Our target was a nuclear transport factor 2 family protein, or possibly one domain of it: MTAQATDRDAILRVAQDYVEGMLFADESRLRSAFHPQCRIIGHFRGELEWLSLDDFVGALLDAGPALAEGGTPVWDVQALDITGDAASLKVVDDYAEMRFTDYLSLLKIGGRWSIINKLYYLHD

The binder was a nanobody, which started from this sequence: QVQLQESGGGLVQPGGSLRLSCAASGFTFSPYAMYWVRQAPEKGLEWVSTILAKKGTIYYKDSVKGRFTVSRDNAKNTLYLQMNSLKPEDAAQYYCATQMGESSDAKYRGQGTQVTVSS

Here is the predicted structure of the unmutated complex.
């Protein structure tokens, strides 16, 4: 298995922890996927959001689960580019009857990949 | 602008019932998931239930399942929480909030309504 194939698998596991952490309101999985200093940025129905991880996680925990236990997460990888210890990942995911496109920036720190920035677009 | 106002709290004996209402204004209510949270003295916010907009799928905190029922009336822009078999542990300030996707925070919830359970 090449170093890049190993990195690809690790990044996809991080993305899975993000998507499922969000859908099941799982704080541990969410915090394992994101760097503590990350930002979550986009327009939510016309309003600019520029959030810390704590704000993002808090909002998701306050809202509770958005998918039944045993339900199937709906998400799809659109593109993944890896250069050394940096990566750009584009995913489309469904959350709470909304569809998002996420542009995720990731960095490998101490052998571990984390999302350092989430830029999102909320589809109509 | 988004406004949420809770009502229907009060004093009730253990085993009693209350029905909370949450009136929404300043936005179209129907496409949003809505939820109830509560806060007891010296405790953080605790999630109680969520109702999704389209299918109306409902999730409850385990400790309230079978006792609480959430519902919504999109024509009246109103969310309800029917609370039965109330226990002292249910005493709290109850807030409704809107599901704003990735990052909605507590500033999209109302002022709350107090539920007190005592003999």

Let us begin with the site, numbering each chain sequentially rather than by an antibody scheme. A target helix carrying Asp62 and Ala63 led into a loop running from Gly64 to Ala68, and the binder's Tyr35, Trp47, Thr50 and Tyr59 lay along this stretch. The binder's second recognition loop, CDR2, gathered around the target's Glu97, while CDR1 met the target's Arg45. CDR3 reached a largely hydrophobic patch that included the target's Leu51, Phe56 and Tyr120.

All the structures and binding outcomes we will consider were computed rather than measured.

## Variant 1: Tyr59Lys/Gly101Lys

Tyr59Lys/Gly101Lys came out behind the starting design in the prediction. The binder's Tyr59 had lain along target residues Pro65 to Ala68, and its Gly101 had just brushed the target's Phe44. The variant could not be placed reliably. Losing the aromatic ring may have hurt, as may crowding at the glycine, but we cannot separate the two.

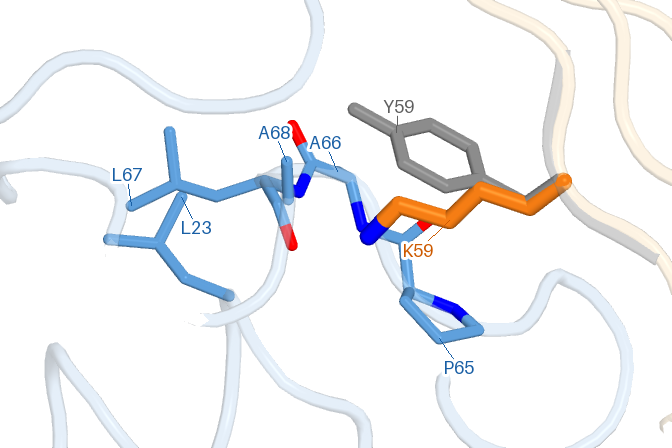
Tyr59Lys laid onto the earlier pose near target Pro65 to Ala68, with the old side chain gray, the new one orange and target residues blue. In every panel, a dashed line is a polar contact in that particular model; the description keeps to bonds found in a majority of the models.

## Variant 2: Lys54Tyr

With Lys54Tyr in CDR2, the modelled interface deteriorated relative to the start. The lysine had rested against the target's Glu97 and hydrogen-bonded to it through the backbone. No dependable pose emerged for tyrosine, but a flexible, positive side chain plausibly suited this acidic neighbor better than a neutral ring.

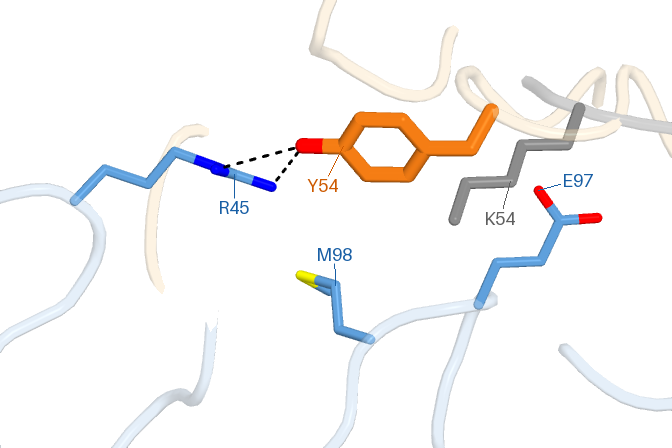
Lys54Tyr beside the target's Arg45, Glu97 and Met98.

## Variant 3: Ala53Asn/Ser103Arg

The pair Ala53Asn/Ser103Arg was predicted to be damaging to the starting design. The backbone of the binder's Ala53 had bonded to the target's Glu97, while Ser103 in CDR3 had sat against the target's Leu51. Both small residues became larger, so crowding was possible, although the uncertain structure left the cause open.

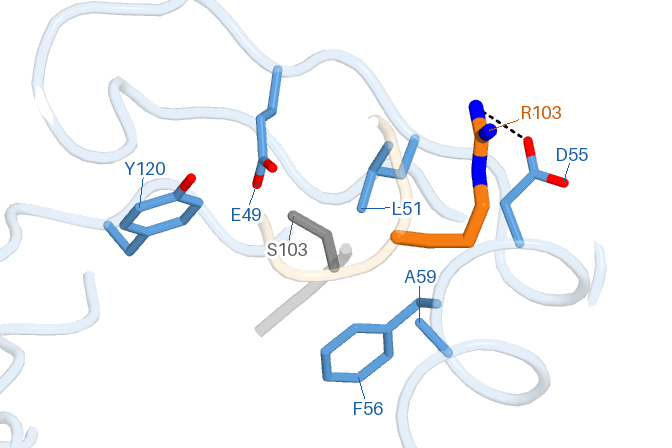
Ser103Arg with target residues including Glu49, Leu51 and Asp55.

## Variant 4: Thr50Trp

Thr50Trp fell behind the start in the prediction. This CDR2 threonine had formed a hydrogen bond with the backbone of the target's Ala63. Tryptophan removed the hydroxyl and added a bulky ring system, which may have prevented such a close approach. The variant had no convincing placement.

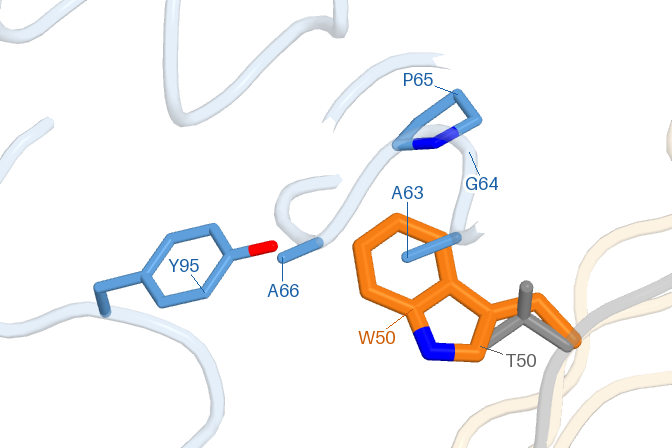
Thr50Trp laid onto the earlier pose, near target Ala63 to Ala66 and Tyr95.

## Variant 5: Glu102Met

With Glu102Met in CDR3, the modelled interface improved over the start. Glutamate had made a salt bridge to the target's Lys118, but had also pressed against its Phe56, Phe100 and Tyr120. Methionine nestled among the target's Phe44, Phe56, Leu60 and Tyr95, and its backbone hydrogen-bonded to the target's Glu49.

Why might giving up a salt bridge help? Taking a charge out of water is costly, so a flexible, nonpolar side chain probably suited these aromatic surroundings better. This became the best design so far, and Met102 was carried forward.

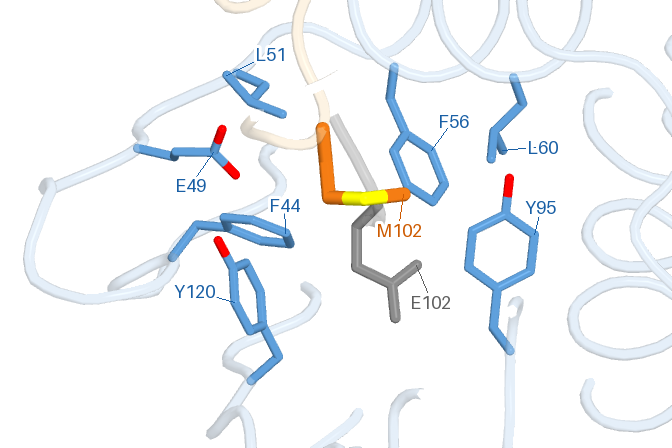
Glu102Met among target residues including Phe44, Phe56, Leu60 and Tyr95.

## Variant 6: Thr50Ile

Added to the Met102 design, Thr50Ile was predicted to be severely damaging. Isoleucine branches as threonine does, but lacks the hydroxyl suited to bonding with the backbone of the target's Ala63. No trustworthy pose was found. Since even this modest enlargement fared poorly, polarity may have mattered as well as size.

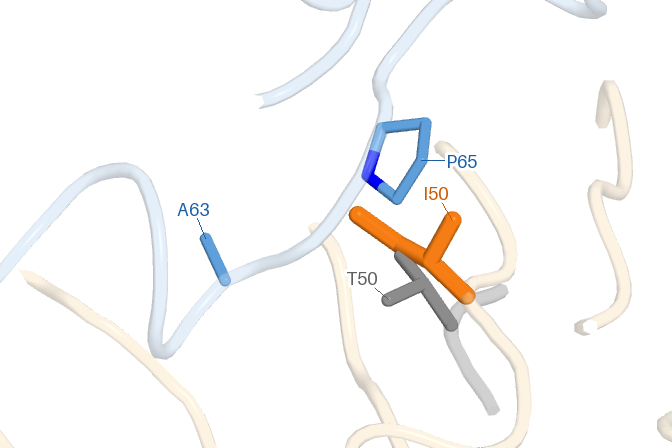
Thr50Ile next to the target's Ala63 and Pro65.

## Variant 7: Leu52Arg

Leu52Arg came out far behind the best design so far in the prediction. The CDR2 leucine had leaned on the target's Ala96 and Glu97. You might expect arginine to pair with that glutamate, yet the variant found no clear binding position. Compact hydrophobic packing was perhaps worth more here than an opposite charge.

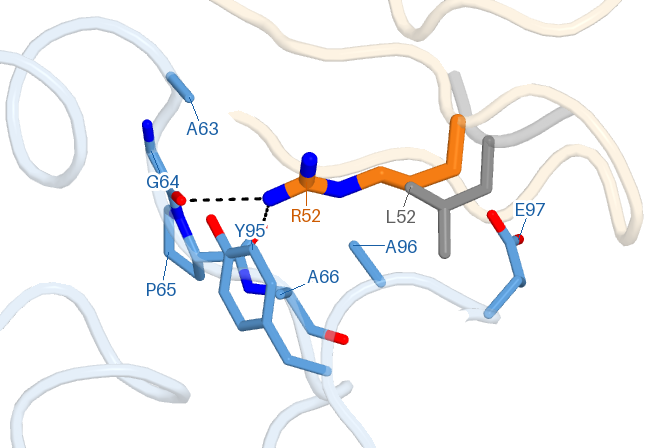
Leu52Arg with target residues including Tyr95, Ala96 and Glu97.

## Variant 8: Gly56Asn/Gly101Glu

The modelled interface deteriorated sharply with Gly56Asn/Gly101Glu. The binder's Gly56 had grazed the target's Glu97, and its Gly101 had grazed the target's Phe44 and Glu49. Adding side chains could have strained either loop, and the new acid might have repelled Glu49. With paired substitutions and no reliable structure, these remained guesses.

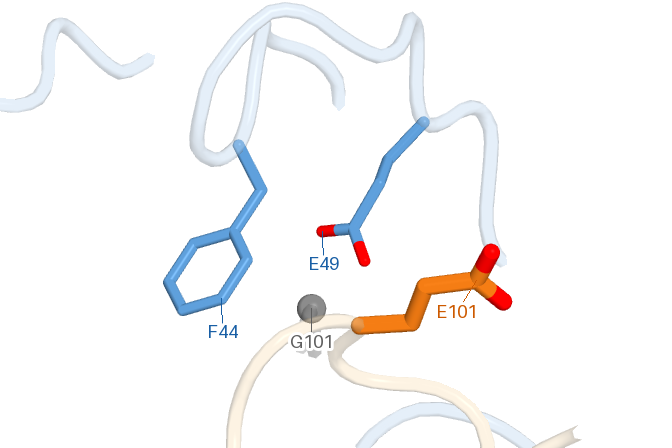
Gly101Glu near the target's Phe44 and Glu49.

## Variant 9: Tyr35Ser

Tyr35Ser in CDR1 was predicted to be highly damaging to the Met102 design. The tyrosine had covered Asp62 and Ala63 on the target helix. Serine kept a hydroxyl but had neither the reach nor the broad face of the ring, which may explain why no settled pose emerged.

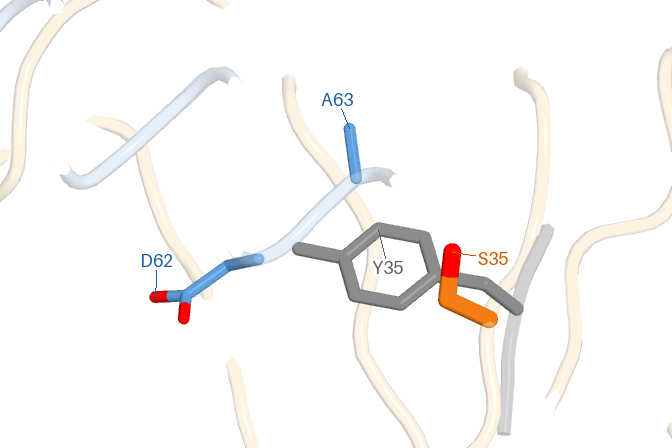
Tyr35Ser opposite the target's Asp62 and Ala63.

## Variant 10: Met100Gln

In the prediction, Met100Gln came out behind the best design so far. Both the old and the new CDR3 residue only skimmed the target's Phe44. Elsewhere, the binder's Tyr32 and Tyr59 actually gained packing against the target's Arg45 and Pro65, respectively. The contacts therefore did not explain this result.

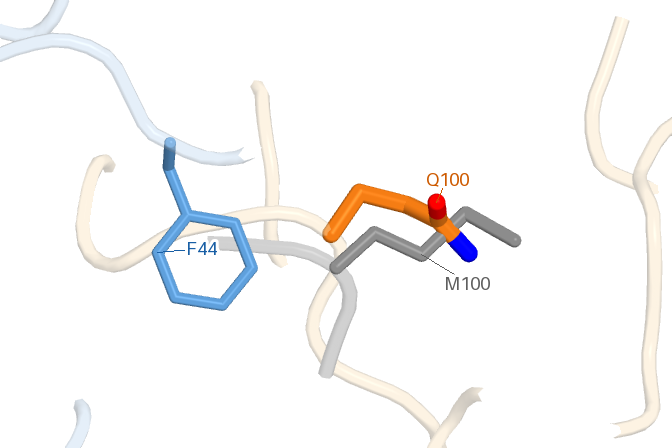
Met100Gln beside the target's Phe44.

## Variant 11: Thr50Trp with Met102

Thr50Trp, now made in the Met102 design, caused the modelled interface to deteriorate greatly. Again the threonine that bonded to the backbone of the target's Ala63 was gone, and again the pose was uncertain. Together with isoleucine, this suggested a preference for something small and polar at position 50.

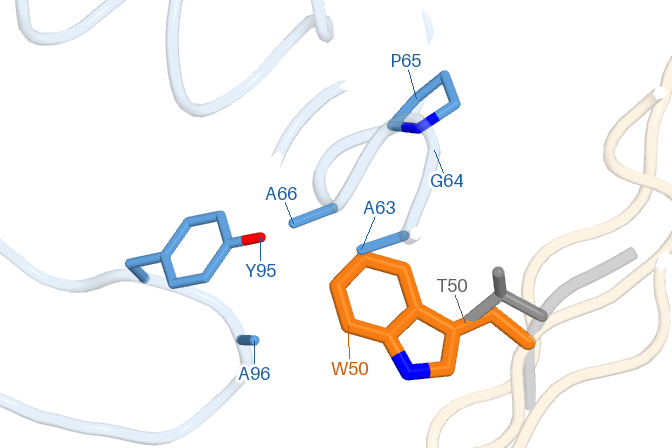
Thr50Trp with target Ala63 to Ala66, Tyr95 and Ala96.

## Variant 12: Tyr59Trp/Gln99Trp

Tyr59Trp/Gln99Trp landed far behind the Met102 design in the prediction. There, the binder's Tyr59 had packed against the target's Ala66 and Leu67 and hydrogen-bonded to the Ala66 backbone. Gln99 in CDR3 had only lightly met the target's Ala59 and Ala63. Either tryptophan may have been too bulky, but the variant could not be positioned with any assurance.

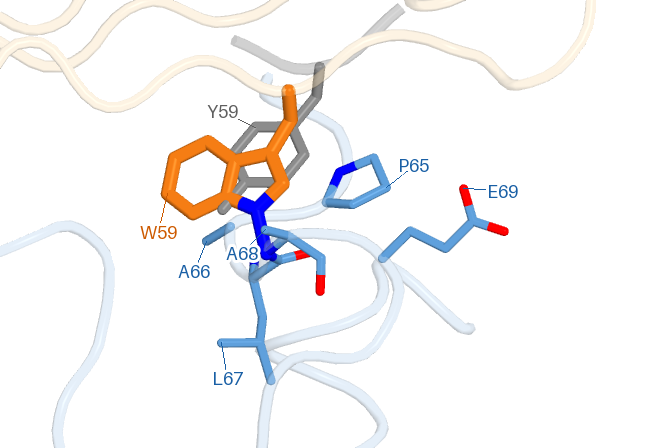
Tyr59Trp along target residues Pro65 to Glu69.

## Variant 13: Gln99Lys

Gln99Lys was predicted to be damaging relative to the best design so far. Lysine made firmer contact with the target's Ala59 than glutamine had, but the binder's Met102 lost touch with the target's Leu60. A local gain may thus have come at the price of shifting the rest of CDR3.

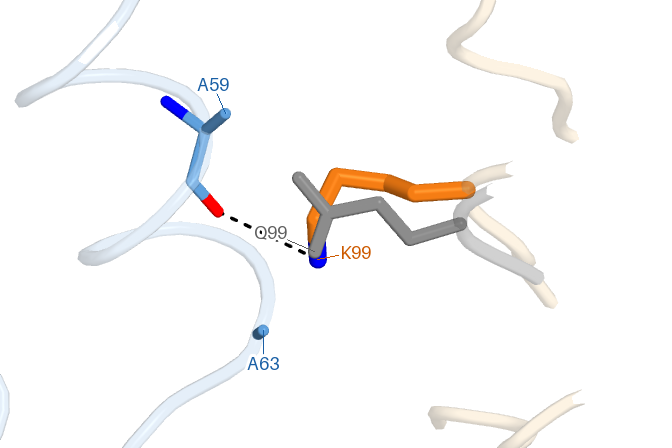
Gln99Lys near the target's Ala59 and Ala63.

## Variant 14: Tyr35Ala

With Tyr35Ala, the modelled interface of the Met102 design deteriorated. The ring that had rested on the target's Asp62 and Ala63 was removed, and no credible pose remained. Alanine was less damaging than serine, but both pointed toward a need for a substantial side chain against this helix.

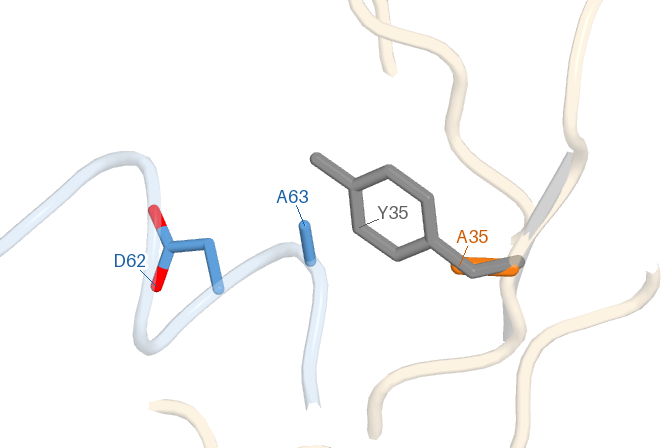
Tyr35Ala facing the target's Asp62 and Ala63.

## Variant 15: Ser104Arg/Lys107Phe

Ser104Arg/Lys107Phe in CDR3 came out far ahead of the Met102 design in the prediction. Serine had hydrogen-bonded to the target's Asp55, and lysine had formed a salt bridge with its Asp62. Now Arg104 took over that salt bridge, lay against the target's Gly58 and bonded to its backbone, and made a backbone-to-backbone hydrogen bond with Asp55. Phe107 covered the target's Asp62 and Ala63.

Elsewhere, the binder's Tyr32 gained contact with target Arg45, while Tyr35 lost target Asp62 and Met102 lost target Leu60. The pair seemed to preserve the charge pairing while gripping more of the helix, though neither substitution could be credited alone. Both joined Met102 in the best design so far.

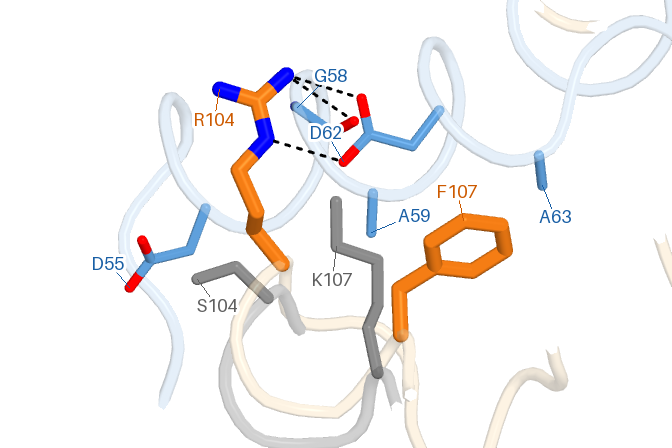
Ser104Arg/Lys107Phe along the target's Asp55, Gly58, Ala59, Asp62 and Ala63.

## Variant 16: Ser103Tyr

On this new background, Ser103Tyr was predicted to be strongly damaging. Serine had touched the target's Leu51, whereas tyrosine also reached its Glu49 and Asp55. Those added contacts did not account for the outcome. Possibly the ring shielded the acids from water, or constrained the binder loop between Met102 and Arg104.

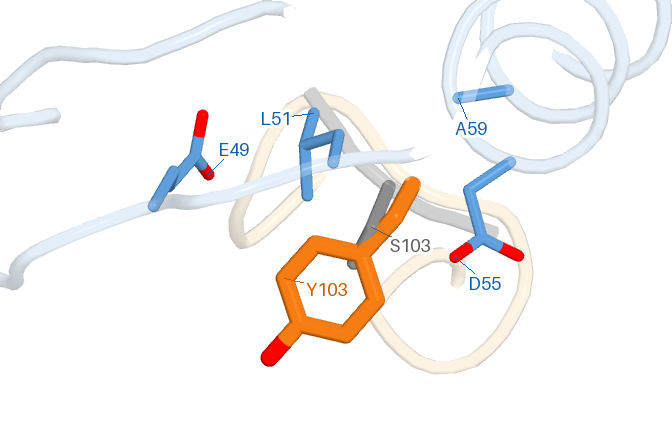
Ser103Tyr among the target's Glu49, Leu51, Asp55 and Ala59.

## Variant 17: Tyr32Trp

Tyr32Trp in CDR1 was predicted to be tolerated, finishing about level with the best design so far. Tryptophan kept the contact with the target's Arg45 and extended to its Phe44, while the binder's Met102 regained target Leu60. Either aromatic ring apparently served, and with no clear advantage the substitution was not carried forward.

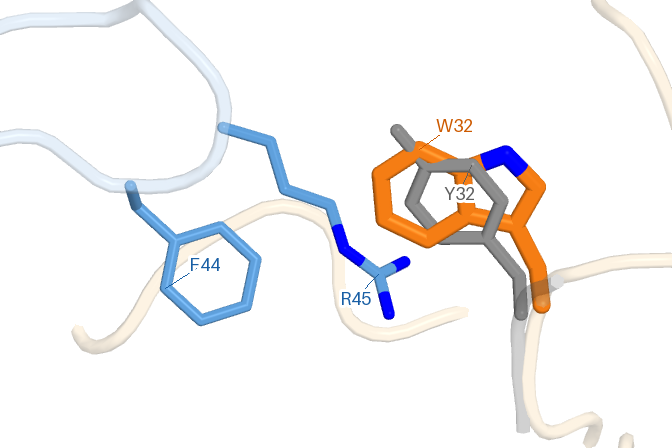
Tyr32Trp beside the target's Phe44 and Arg45.

## Variant 18: Ala33Asn

With Ala33Asn in CDR1, the modelled interface improved over the best design so far. Alanine had made no consistent target contact, whereas asparagine hydrogen-bonded to the backbone of the target's Ala96. Contacts with the target's Glu97 also shifted: the binder's Ala53 and Lys54 let go, Lys55 gained packing, and Thr57 gained a hydrogen bond. The benefit may have come from the short amide reaching the target backbone, from this rearrangement, or both. Asn33 was kept.

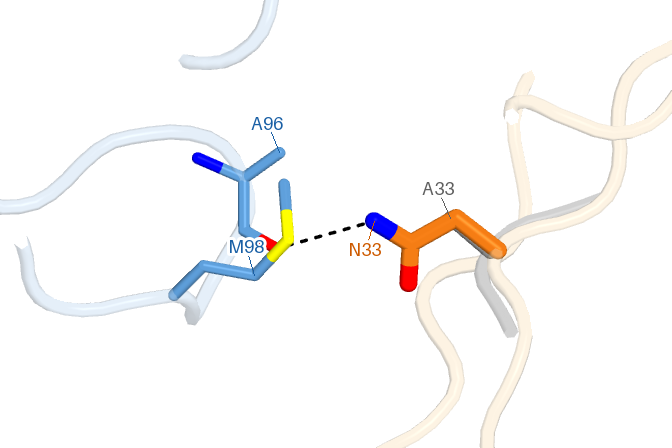
Ala33Asn near the target's Ala96 and Met98.

## What the predictions favored

The best design overall carried Ala33Asn/Glu102Met/Ser104Arg/Lys107Phe. It came out far ahead of the start in the prediction, with a confidently modelled interface.

Its sequence was: QVQLQESGGGLVQPGGSLRLSCAASGFTFSPYNMYWVRQAPEKGLEWVSTILAKKGTIYYKDSVKGRFTVSRDNAKNTLYLQMNSLKPEDAAQYYCATQMGMSRDAFYRGQGTQVTVSS

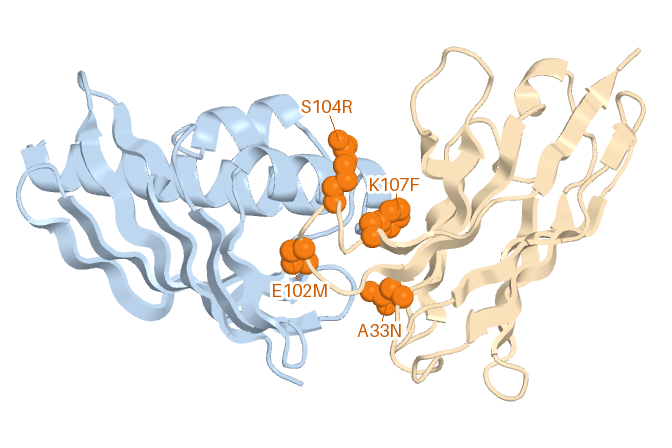
The whole final complex, with the target pale blue, the binder pale orange and side chains that differ from the start as orange spheres.

So what did this target want from a binder? In CDR3, the predictions favored a flexible hydrophobic residue at 102, facing the target's Phe44, Phe56 and Tyr95, with a small serine beside it at 103. Along the target helix they favored arginine at 104 together with phenylalanine at 107, combining a salt bridge to Asp62 with backbone hydrogen bonds and aromatic packing.

The binder's Tyr35, Trp47 and Tyr59 supplied aromatic surfaces against target Ala63 to Ala68, although Trp47 was never varied. Near the target's Ala96 and Glu97, the predictions favored a short hydrogen-bonding side chain at binder position 33, leucine at 52 and lysine at 54. Either tyrosine or tryptophan at 32 suited the target's Arg45.

They argued against shrinking the binder's Tyr35, replacing Thr50 with larger hydrophobic residues, putting arginine at 52 or adding bulk at 103. Lysine at 99 and glutamine at 100 were also disfavored, as were charges at 101, though those were tested only alongside other substitutions. Extra contact alone was not enough: the predictions favored side chains whose size and polarity matched the part of the target they faced.